# Substitutions in a nanobody designed against a bacterial cupin domain-containing protein

The target was a cupin domain-containing protein from bacteria.

Target sequence: MAGYYVDIEKRTRENKNFREVLFTGQLIQLVVMSLKPGEEIGLETYVDTDQYISVEDGNGKAIVDEIVYELKPGSALVIPAGTEYNIINTSTTEALKLSTVYIPPDYAEGTIDRTKSEGIGYGRGPDN

Starting nanobody, numbered sequentially rather than by an antibody scheme: EVQLVESGGGLVQAGGSLRLSCVASGITLENNKMAWYRQPPGNERDWVATIINSFILYADSVKGRFTVSRDNAKNTLYLQMNSLEPEDTATYYCWDKNDRIWGQGTLVTVSS

All structures and binding outcomes described here were predicted computationally, and none was measured.

## Mutant 1: N53Y + L57K

Both substitutions lay in the nanobody's CDR2. N53 had rested against target Q26 and hydrogen-bonded to its backbone, while L57 had touched target D48 and P104.

The mutant outperformed the starting design in silico and became the parent. Y53 kept the contact with Q26 without the hydrogen bond, and K57 touched only D48. Elsewhere, nanobody F55 lost target L27, and nanobody K97 traded its hydrogen bond to the target D106 backbone for packing against that residue. Lysine may suit the acidic surroundings of D48, although no salt bridge appeared, and tyrosine offers Q26 a broader surface. Neither substitution could be credited alone.

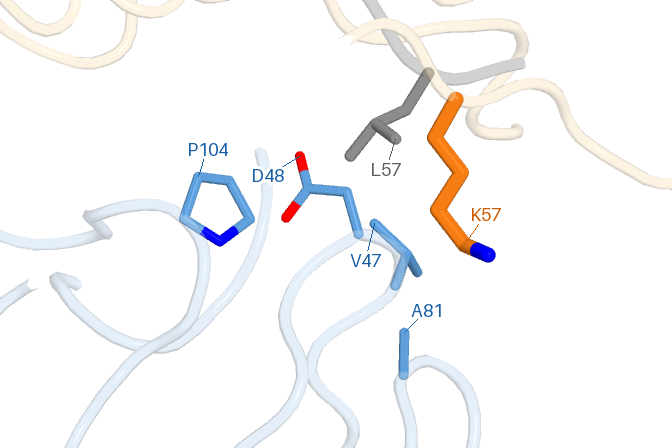
L57K is shown with target V47, D48, A81 and P104, with the old side chain in gray, the new one in orange and target residues in blue. Dashes in these pictures mark polar contacts in a single prediction; a bond that most other predictions lack is treated as absent in the text.

## Mutant 2: Y53S + F55L

Two CDR2 aromatics were replaced with smaller residues. In the parent, Y53 lay against target Q26 and F55 against target P104.

This pair underperformed the parent by a wide margin in silico, and no reliable complex was predicted. Removing both rings may have left CDR2 with too little surface to seat itself on the target.

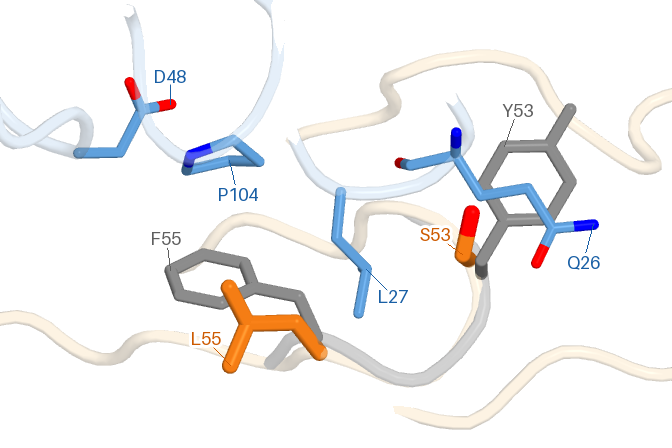
F55L and Y53S are overlaid on the parent's pose, with target Q26, L27, D48 and P104.

## Mutant 3: T50S + R100N

T50, in CDR2, had touched and hydrogen-bonded to target D48. R100, in CDR3, had done the same with target Y122.

In silico, the mutant severely underperformed the parent, and its placement on the target was uncertain. Serine keeps threonine's hydroxyl but lacks its methyl group, and asparagine has neither the reach nor the charge of arginine. Either loss could have been responsible.

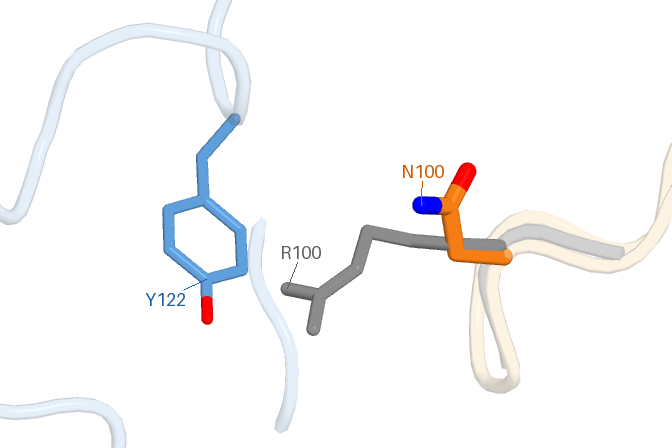
R100N is overlaid on the parent's pose, with target Y122.

## Mutant 4: K57Y

Tyrosine replaced the CDR2 lysine that lay against target D48.

The substitution greatly underperformed the parent in silico, yielding no dependable binding mode. Because leucine had been accommodated here in the starting design, loss of charge was unlikely to be the whole explanation. A rigid ring may have fitted beside D48 less easily than either aliphatic chain.

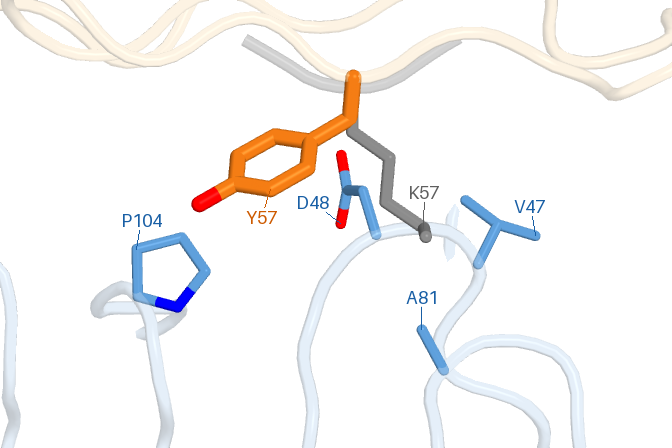
K57Y is shown with target V47, D48, A81 and P104.

## Mutant 5: Y53Q + F55Y

In CDR2, glutamine replaced the tyrosine touching target Q26, and a hydroxyl was added to the ring touching target P104.

Together these substitutions underperformed the parent heavily in silico, and the prediction did not settle on a complex. A hydroxyl can be costly to bury against a nonpolar residue such as proline, but the simultaneous loss of the ring at position 53 was an equally plausible cause.

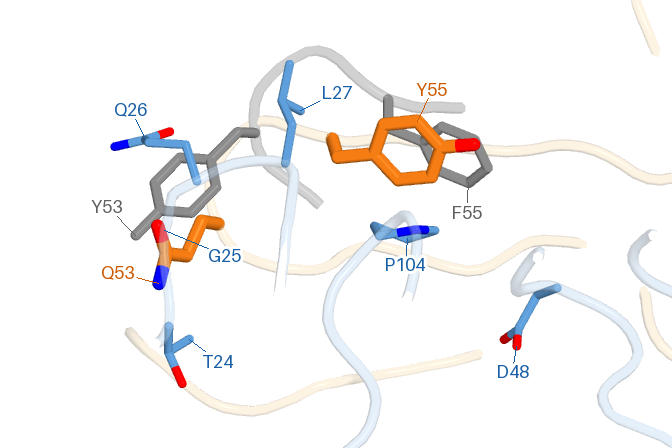
F55Y and Y53Q are shown with target T24, G25, Q26, L27, D48 and P104.

## Mutant 6: K33W

K33, in CDR1, had formed salt bridges with target D48 and D106, along with hydrogen bonds to target T49 and the P105 backbone.

The tryptophan mutant underperformed the parent drastically in silico and could not be placed with confidence. Lysine's ammonium group had linked two acidic target loops. An indole probably could not replace that charge and may have crowded the polar site.

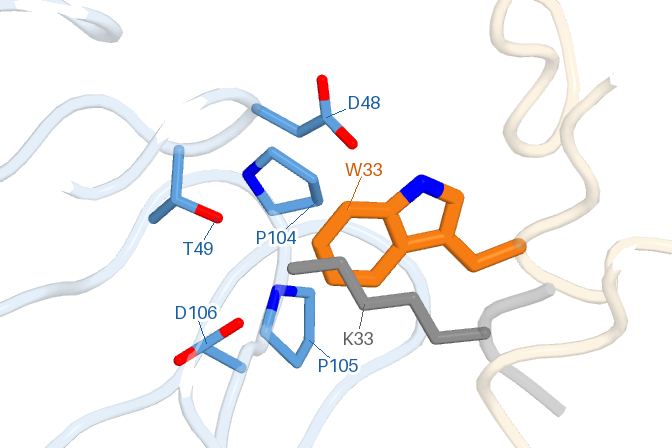
K33W is shown with target D48, T49, P104, P105 and D106.

## Mutant 7: Y53P

Proline was introduced into CDR2 in place of the tyrosine that rested on target Q26.

The outcome was a large drop: the mutant underperformed the parent in silico and had no trustworthy docked structure. Besides removing the aromatic surface, proline restricts the backbone and lacks an amide hydrogen, so it may have distorted the CDR2 turn.

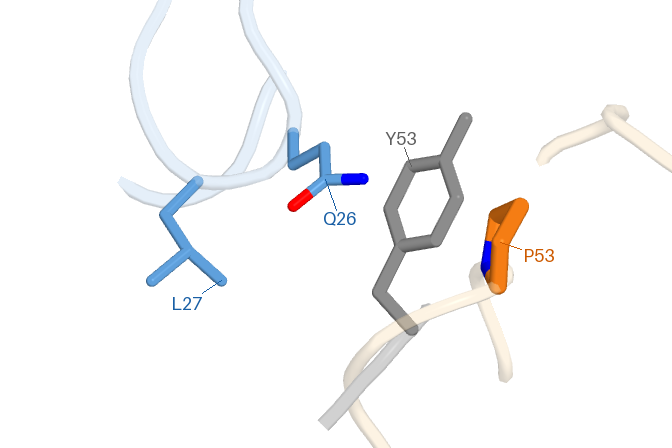
Y53P is shown with target Q26 and L27.

## Mutant 8: Y53R

The same CDR2 tyrosine, in contact with target Q26, was changed to arginine.

This mutant underperformed the parent in silico. R53 still lay against Q26, while nanobody K97 lost its packing against target D106. The long, flexible side chain gained no salt bridge and may have made a less stable partner for Q26 than a flat ring.

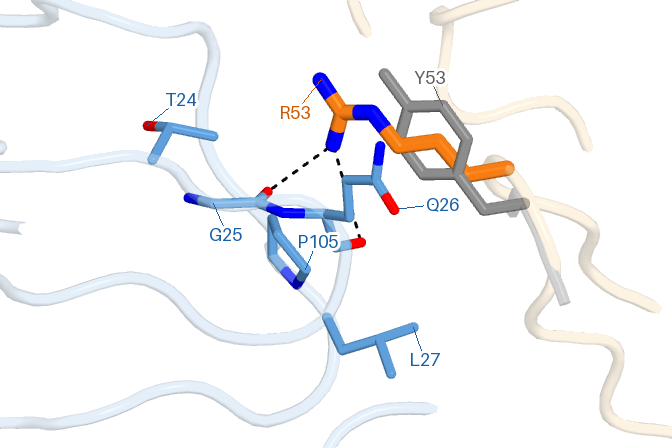
Y53R is shown with target T24, G25, Q26, L27 and P105.

## Mutant 9: N98F

Phenylalanine replaced N98, a CDR3 residue that had made no persistent contact with the target.

In silico, N98F outperformed the parent, and it was carried forward as the new parent. F98 lay along target P105, D106, Y107 and A108, although neighboring nanobody K97 no longer packed against D106. The gain probably came from covering an unused stretch of this loop, where proline, tyrosine and alanine offer nonpolar surface to an aromatic ring.

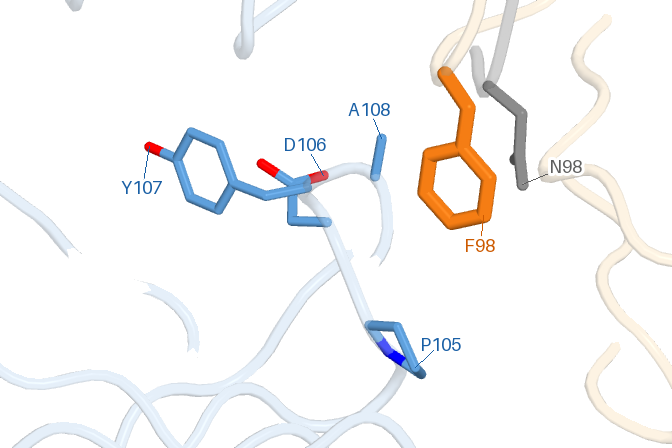
N98F is shown with target P105, D106, Y107 and A108.

## Mutant 10: I52M + Y53S

These adjacent CDR2 positions had different partners: I52 touched target P104 and P105, and Y53 touched target Q26.

The double mutant underperformed the N98F parent in silico. M52 retained P105 but lost P104, and S53 only grazed Q26. Unbranched methionine may have fitted the proline pair less closely, and serine offered little surface. Their separate effects were not resolved.

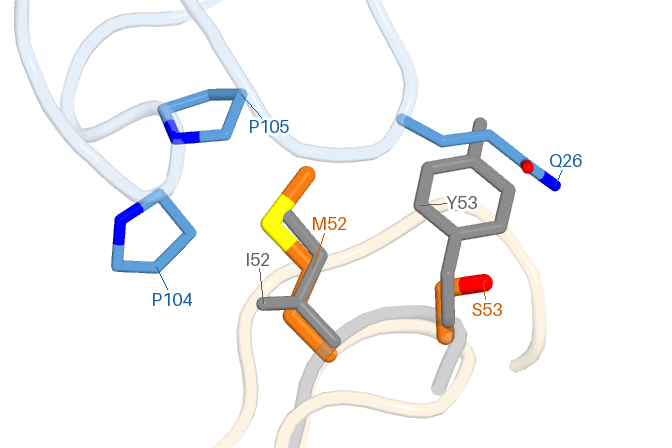
I52M and Y53S are shown with target Q26, P104 and P105.

## Mutant 11: I52T + F98T

Threonine was placed at CDR2 position 52, where isoleucine had touched target P104 and P105, and at CDR3 position 98, where phenylalanine had covered target P105 through A108.

The combination underperformed the parent sharply in silico, with no credible arrangement of the two proteins. Both substitutions put a smaller, more polar residue against the same target loop, probably stripping away much of its hydrophobic cover.

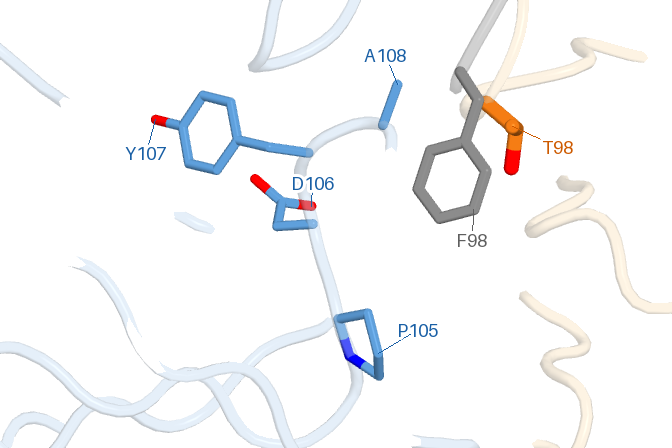
F98T is overlaid on the parent's pose, with target P105, D106, Y107 and A108.

## Mutant 12: F98Y

This substitution added a hydroxyl to the CDR3 ring that lay along target P105, D106, Y107 and A108.

Tyrosine underperformed phenylalanine in silico. Y98 kept Y107 and A108 but no longer touched P105 or D106. The hydroxyl gained no hydrogen bond to the target, and accommodating it may have shifted the ring away from part of the loop.

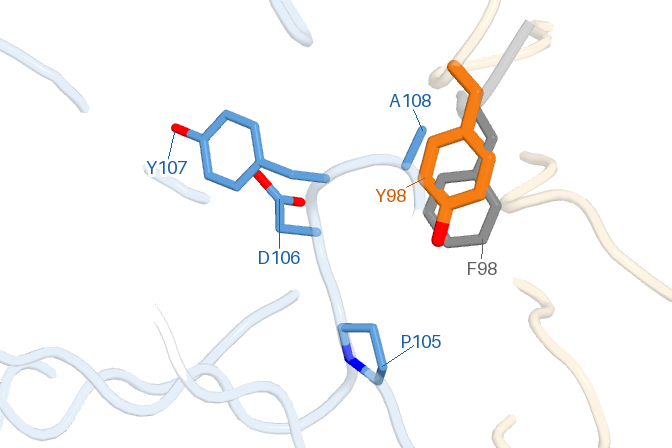
F98Y is shown with target P105, D106, Y107 and A108.

## Mutant 13: F55M

Methionine replaced the CDR2 phenylalanine that rested against target P104.

Relative to the parent, the mutant underperformed in silico. M55 still touched P104, so the contacts did not explain the difference. Aromatic faces often stack favorably on proline rings, and a flexible thioether may have been a poorer match.

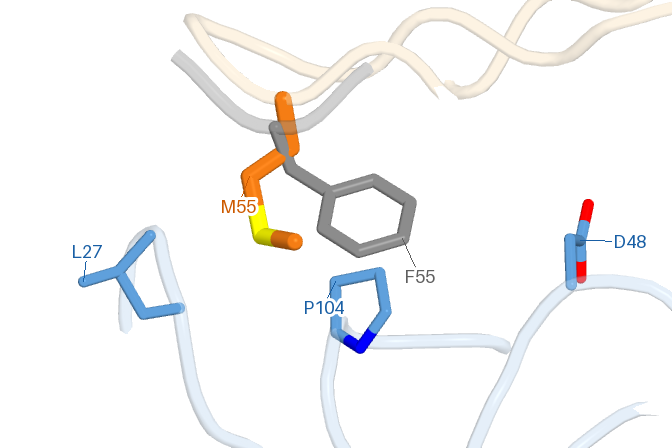
F55M is shown with target L27, D48 and P104.

## Mutant 14: F55W + F98T

The CDR2 ring touching target P104 was enlarged, while the CDR3 ring covering target P105 through A108 was replaced with threonine.

The pair underperformed the parent in silico. W55 retained P104 and reached target L27, and nanobody K97 regained its packing against target D106, but T98 made no lasting contact. The added contacts apparently did not compensate for the surface uncovered at position 98.

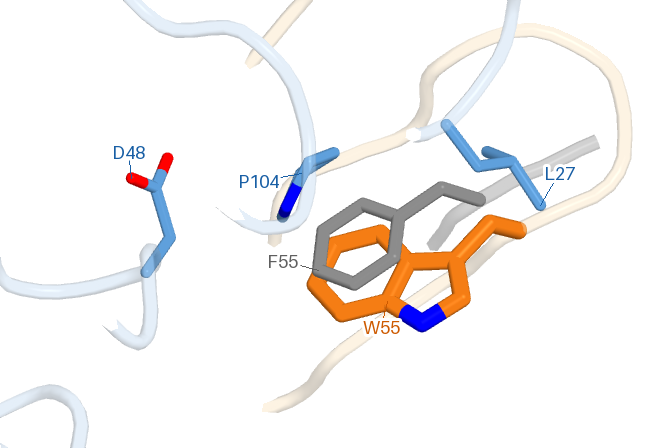
F55W is shown with target L27, D48 and P104.

## Mutant 15: F98T

Here threonine alone replaced the CDR3 phenylalanine that spanned target P105 through A108.

The single substitution underperformed the parent in silico. T98 only brushed A108, although nanobody K97 recovered a hydrogen bond to the target D106 backbone. Losing the ring was therefore enough to lower performance, probably because threonine was too short to cover the loop.

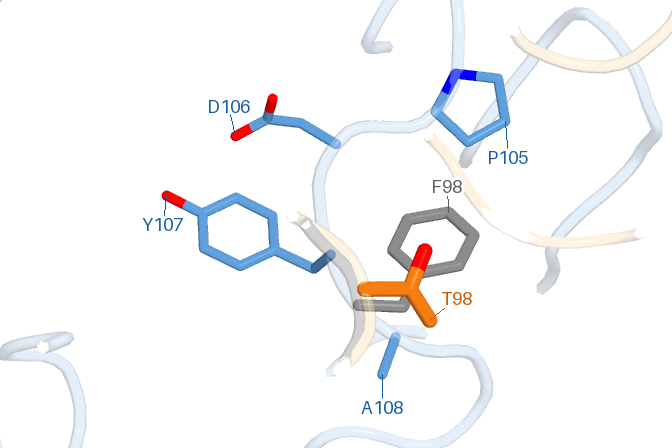
F98T is shown with target P105, D106, Y107 and A108.

## Mutant 16: K33N + I52W

K33, in CDR1, had bridged target D48 and D106 and hydrogen-bonded to target T49 and the P105 backbone. I52, in CDR2, had touched target P104 and P105.

In silico, this mutant underperformed the parent. N33 preserved only the hydrogen bond to P105. W52 touched P105 and hydrogen-bonded to the target Q26 backbone, but lost P104. Nanobody K97 gained a salt bridge to D48 and packed against D106, which may have partly replaced the missing charge. The deficit could have arisen at either substituted position.

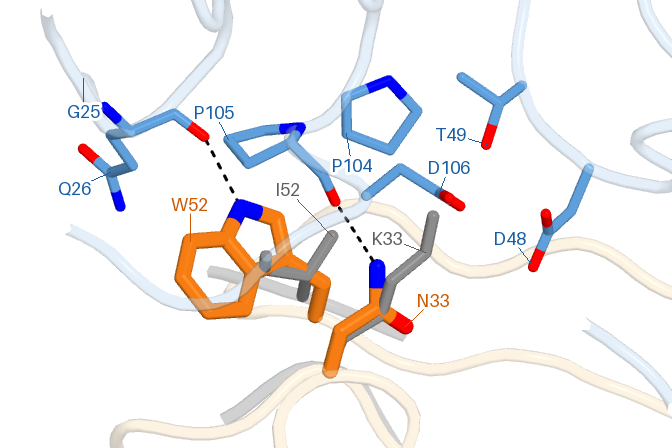
K33N and I52W are shown with target G25, Q26, D48, T49, P104, P105 and D106.

## Mutant 17: K33F + R100G

Two positive charges were removed. K33, in CDR1, had engaged target D48, T49, P105 and D106, and R100, in CDR3, had rested against target Y122.

The mutant underperformed the parent by a large margin in silico, and its binding mode was unresolved. As with K33W, an aromatic ring between two aspartates was a likely liability. Glycine may also have contributed by removing the Y122 contact and loosening CDR3.

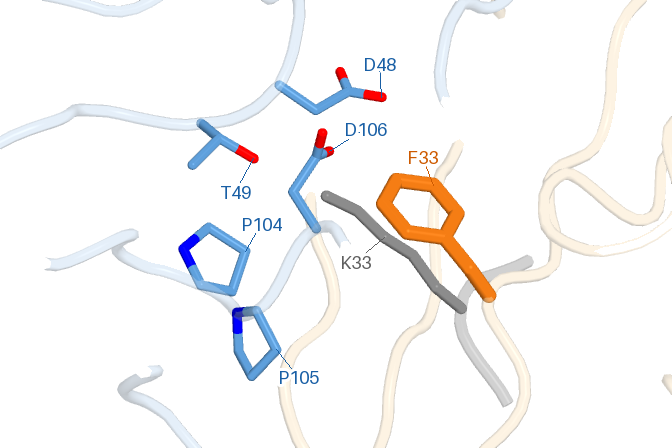
K33F is shown with target D48, T49, P104, P105 and D106.

## Mutant 18: F55W

Tryptophan alone replaced the CDR2 phenylalanine in contact with target P104.

This mutant roughly matched the parent in silico and was not carried forward. W55 kept P104 and extended to target L27 and D48, so the site accepted a larger ring without a clear benefit. The result also pointed to F98T as the main source of the deficit in mutant 14.

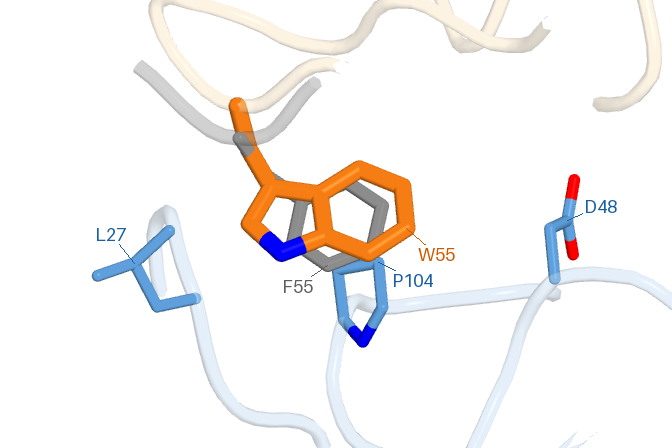
F55W is shown with target L27, D48 and P104.

## Mutant 19: I52L + K97H

I52, in CDR2, had touched target P104 and P105. K97, in CDR3, had formed a salt bridge with target D106.

The mutant outperformed the parent in silico and replaced it. L52 maintained contact with both prolines. In place of the salt bridge, H97 lay against D106 and hydrogen-bonded to both its side chain and its backbone, while nanobody R100 lost its contact with target Y122. The compact imidazole may have fitted D106 more precisely than lysine, but the gain could not be assigned to either substitution alone.

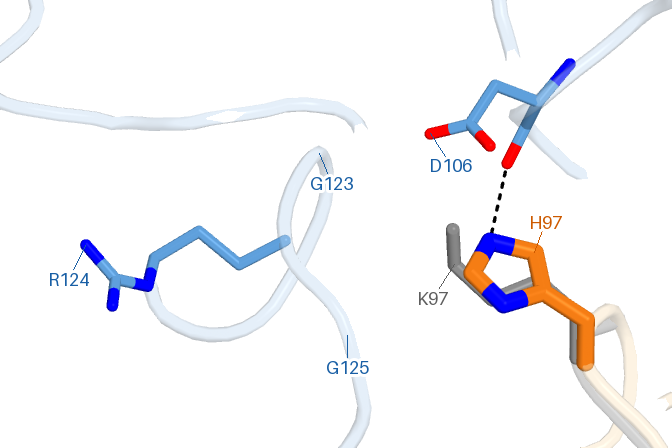
K97H is shown with target D106, G123, R124 and G125.

## Final design

Mutant 19 was the best design overall and carried I52L + N53Y + L57K + K97H + N98F. It far outperformed the starting nanobody in silico, and its interface was predicted with confidence.

Final sequence: EVQLVESGGGLVQAGGSLRLSCVASGITLENNKMAWYRQPPGNERDWVATILYSFIKYADSVKGRFTVSRDNAKNTLYLQMNSLEPEDTATYYCWDHFDRIWGQGTLVTVSS

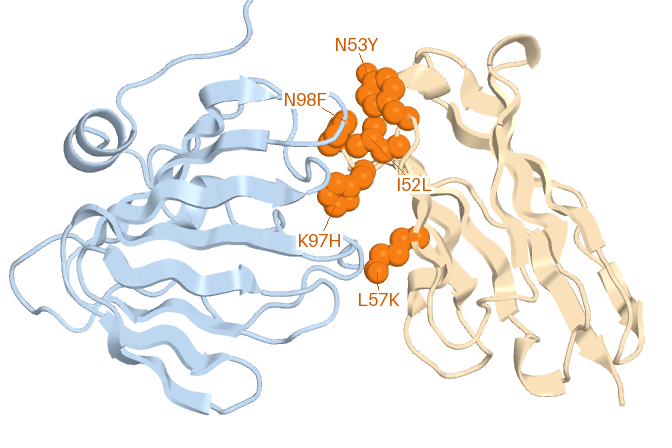
The final complex is shown with the target in pale blue, the nanobody in pale orange and the side chains that differ from the starting design as orange spheres.

## What the predictions favored at this site

The predictions favored a polar center surrounded by hydrophobic contacts with the target's loops. At the center, nanobody K33 bridged target D48 and D106, and every mutant lacking it underperformed. Nanobody T50 and K57 also engaged D48, while H97 hydrogen-bonded to D106, although histidine was tested only alongside I52L.

Around this center, the preferred nanobody residues were leucine or isoleucine at 52 against target P104 and P105, tyrosine at 53 against target Q26, and phenylalanine or tryptophan at 55 against P104. Phenylalanine at 98, covering target P105 through A108, gave the only gain traced to a single substitution. Nanobody W47 touched target V47 and D48, and nanobody Y37, W95 and W102 touched target P126, but these positions were never varied.

The predictions disfavored aromatic rings at nanobody positions 33 and 57, proline or arginine at 53, methionine at 55, and tyrosine or threonine at 98. Paired substitutions that put smaller or more polar residues in place of the rings and branched side chains also fared poorly. Overall, the modelled site called for positive charge and hydrogen-bond donors at its aspartates, with closely fitting nonpolar side chains over its prolines.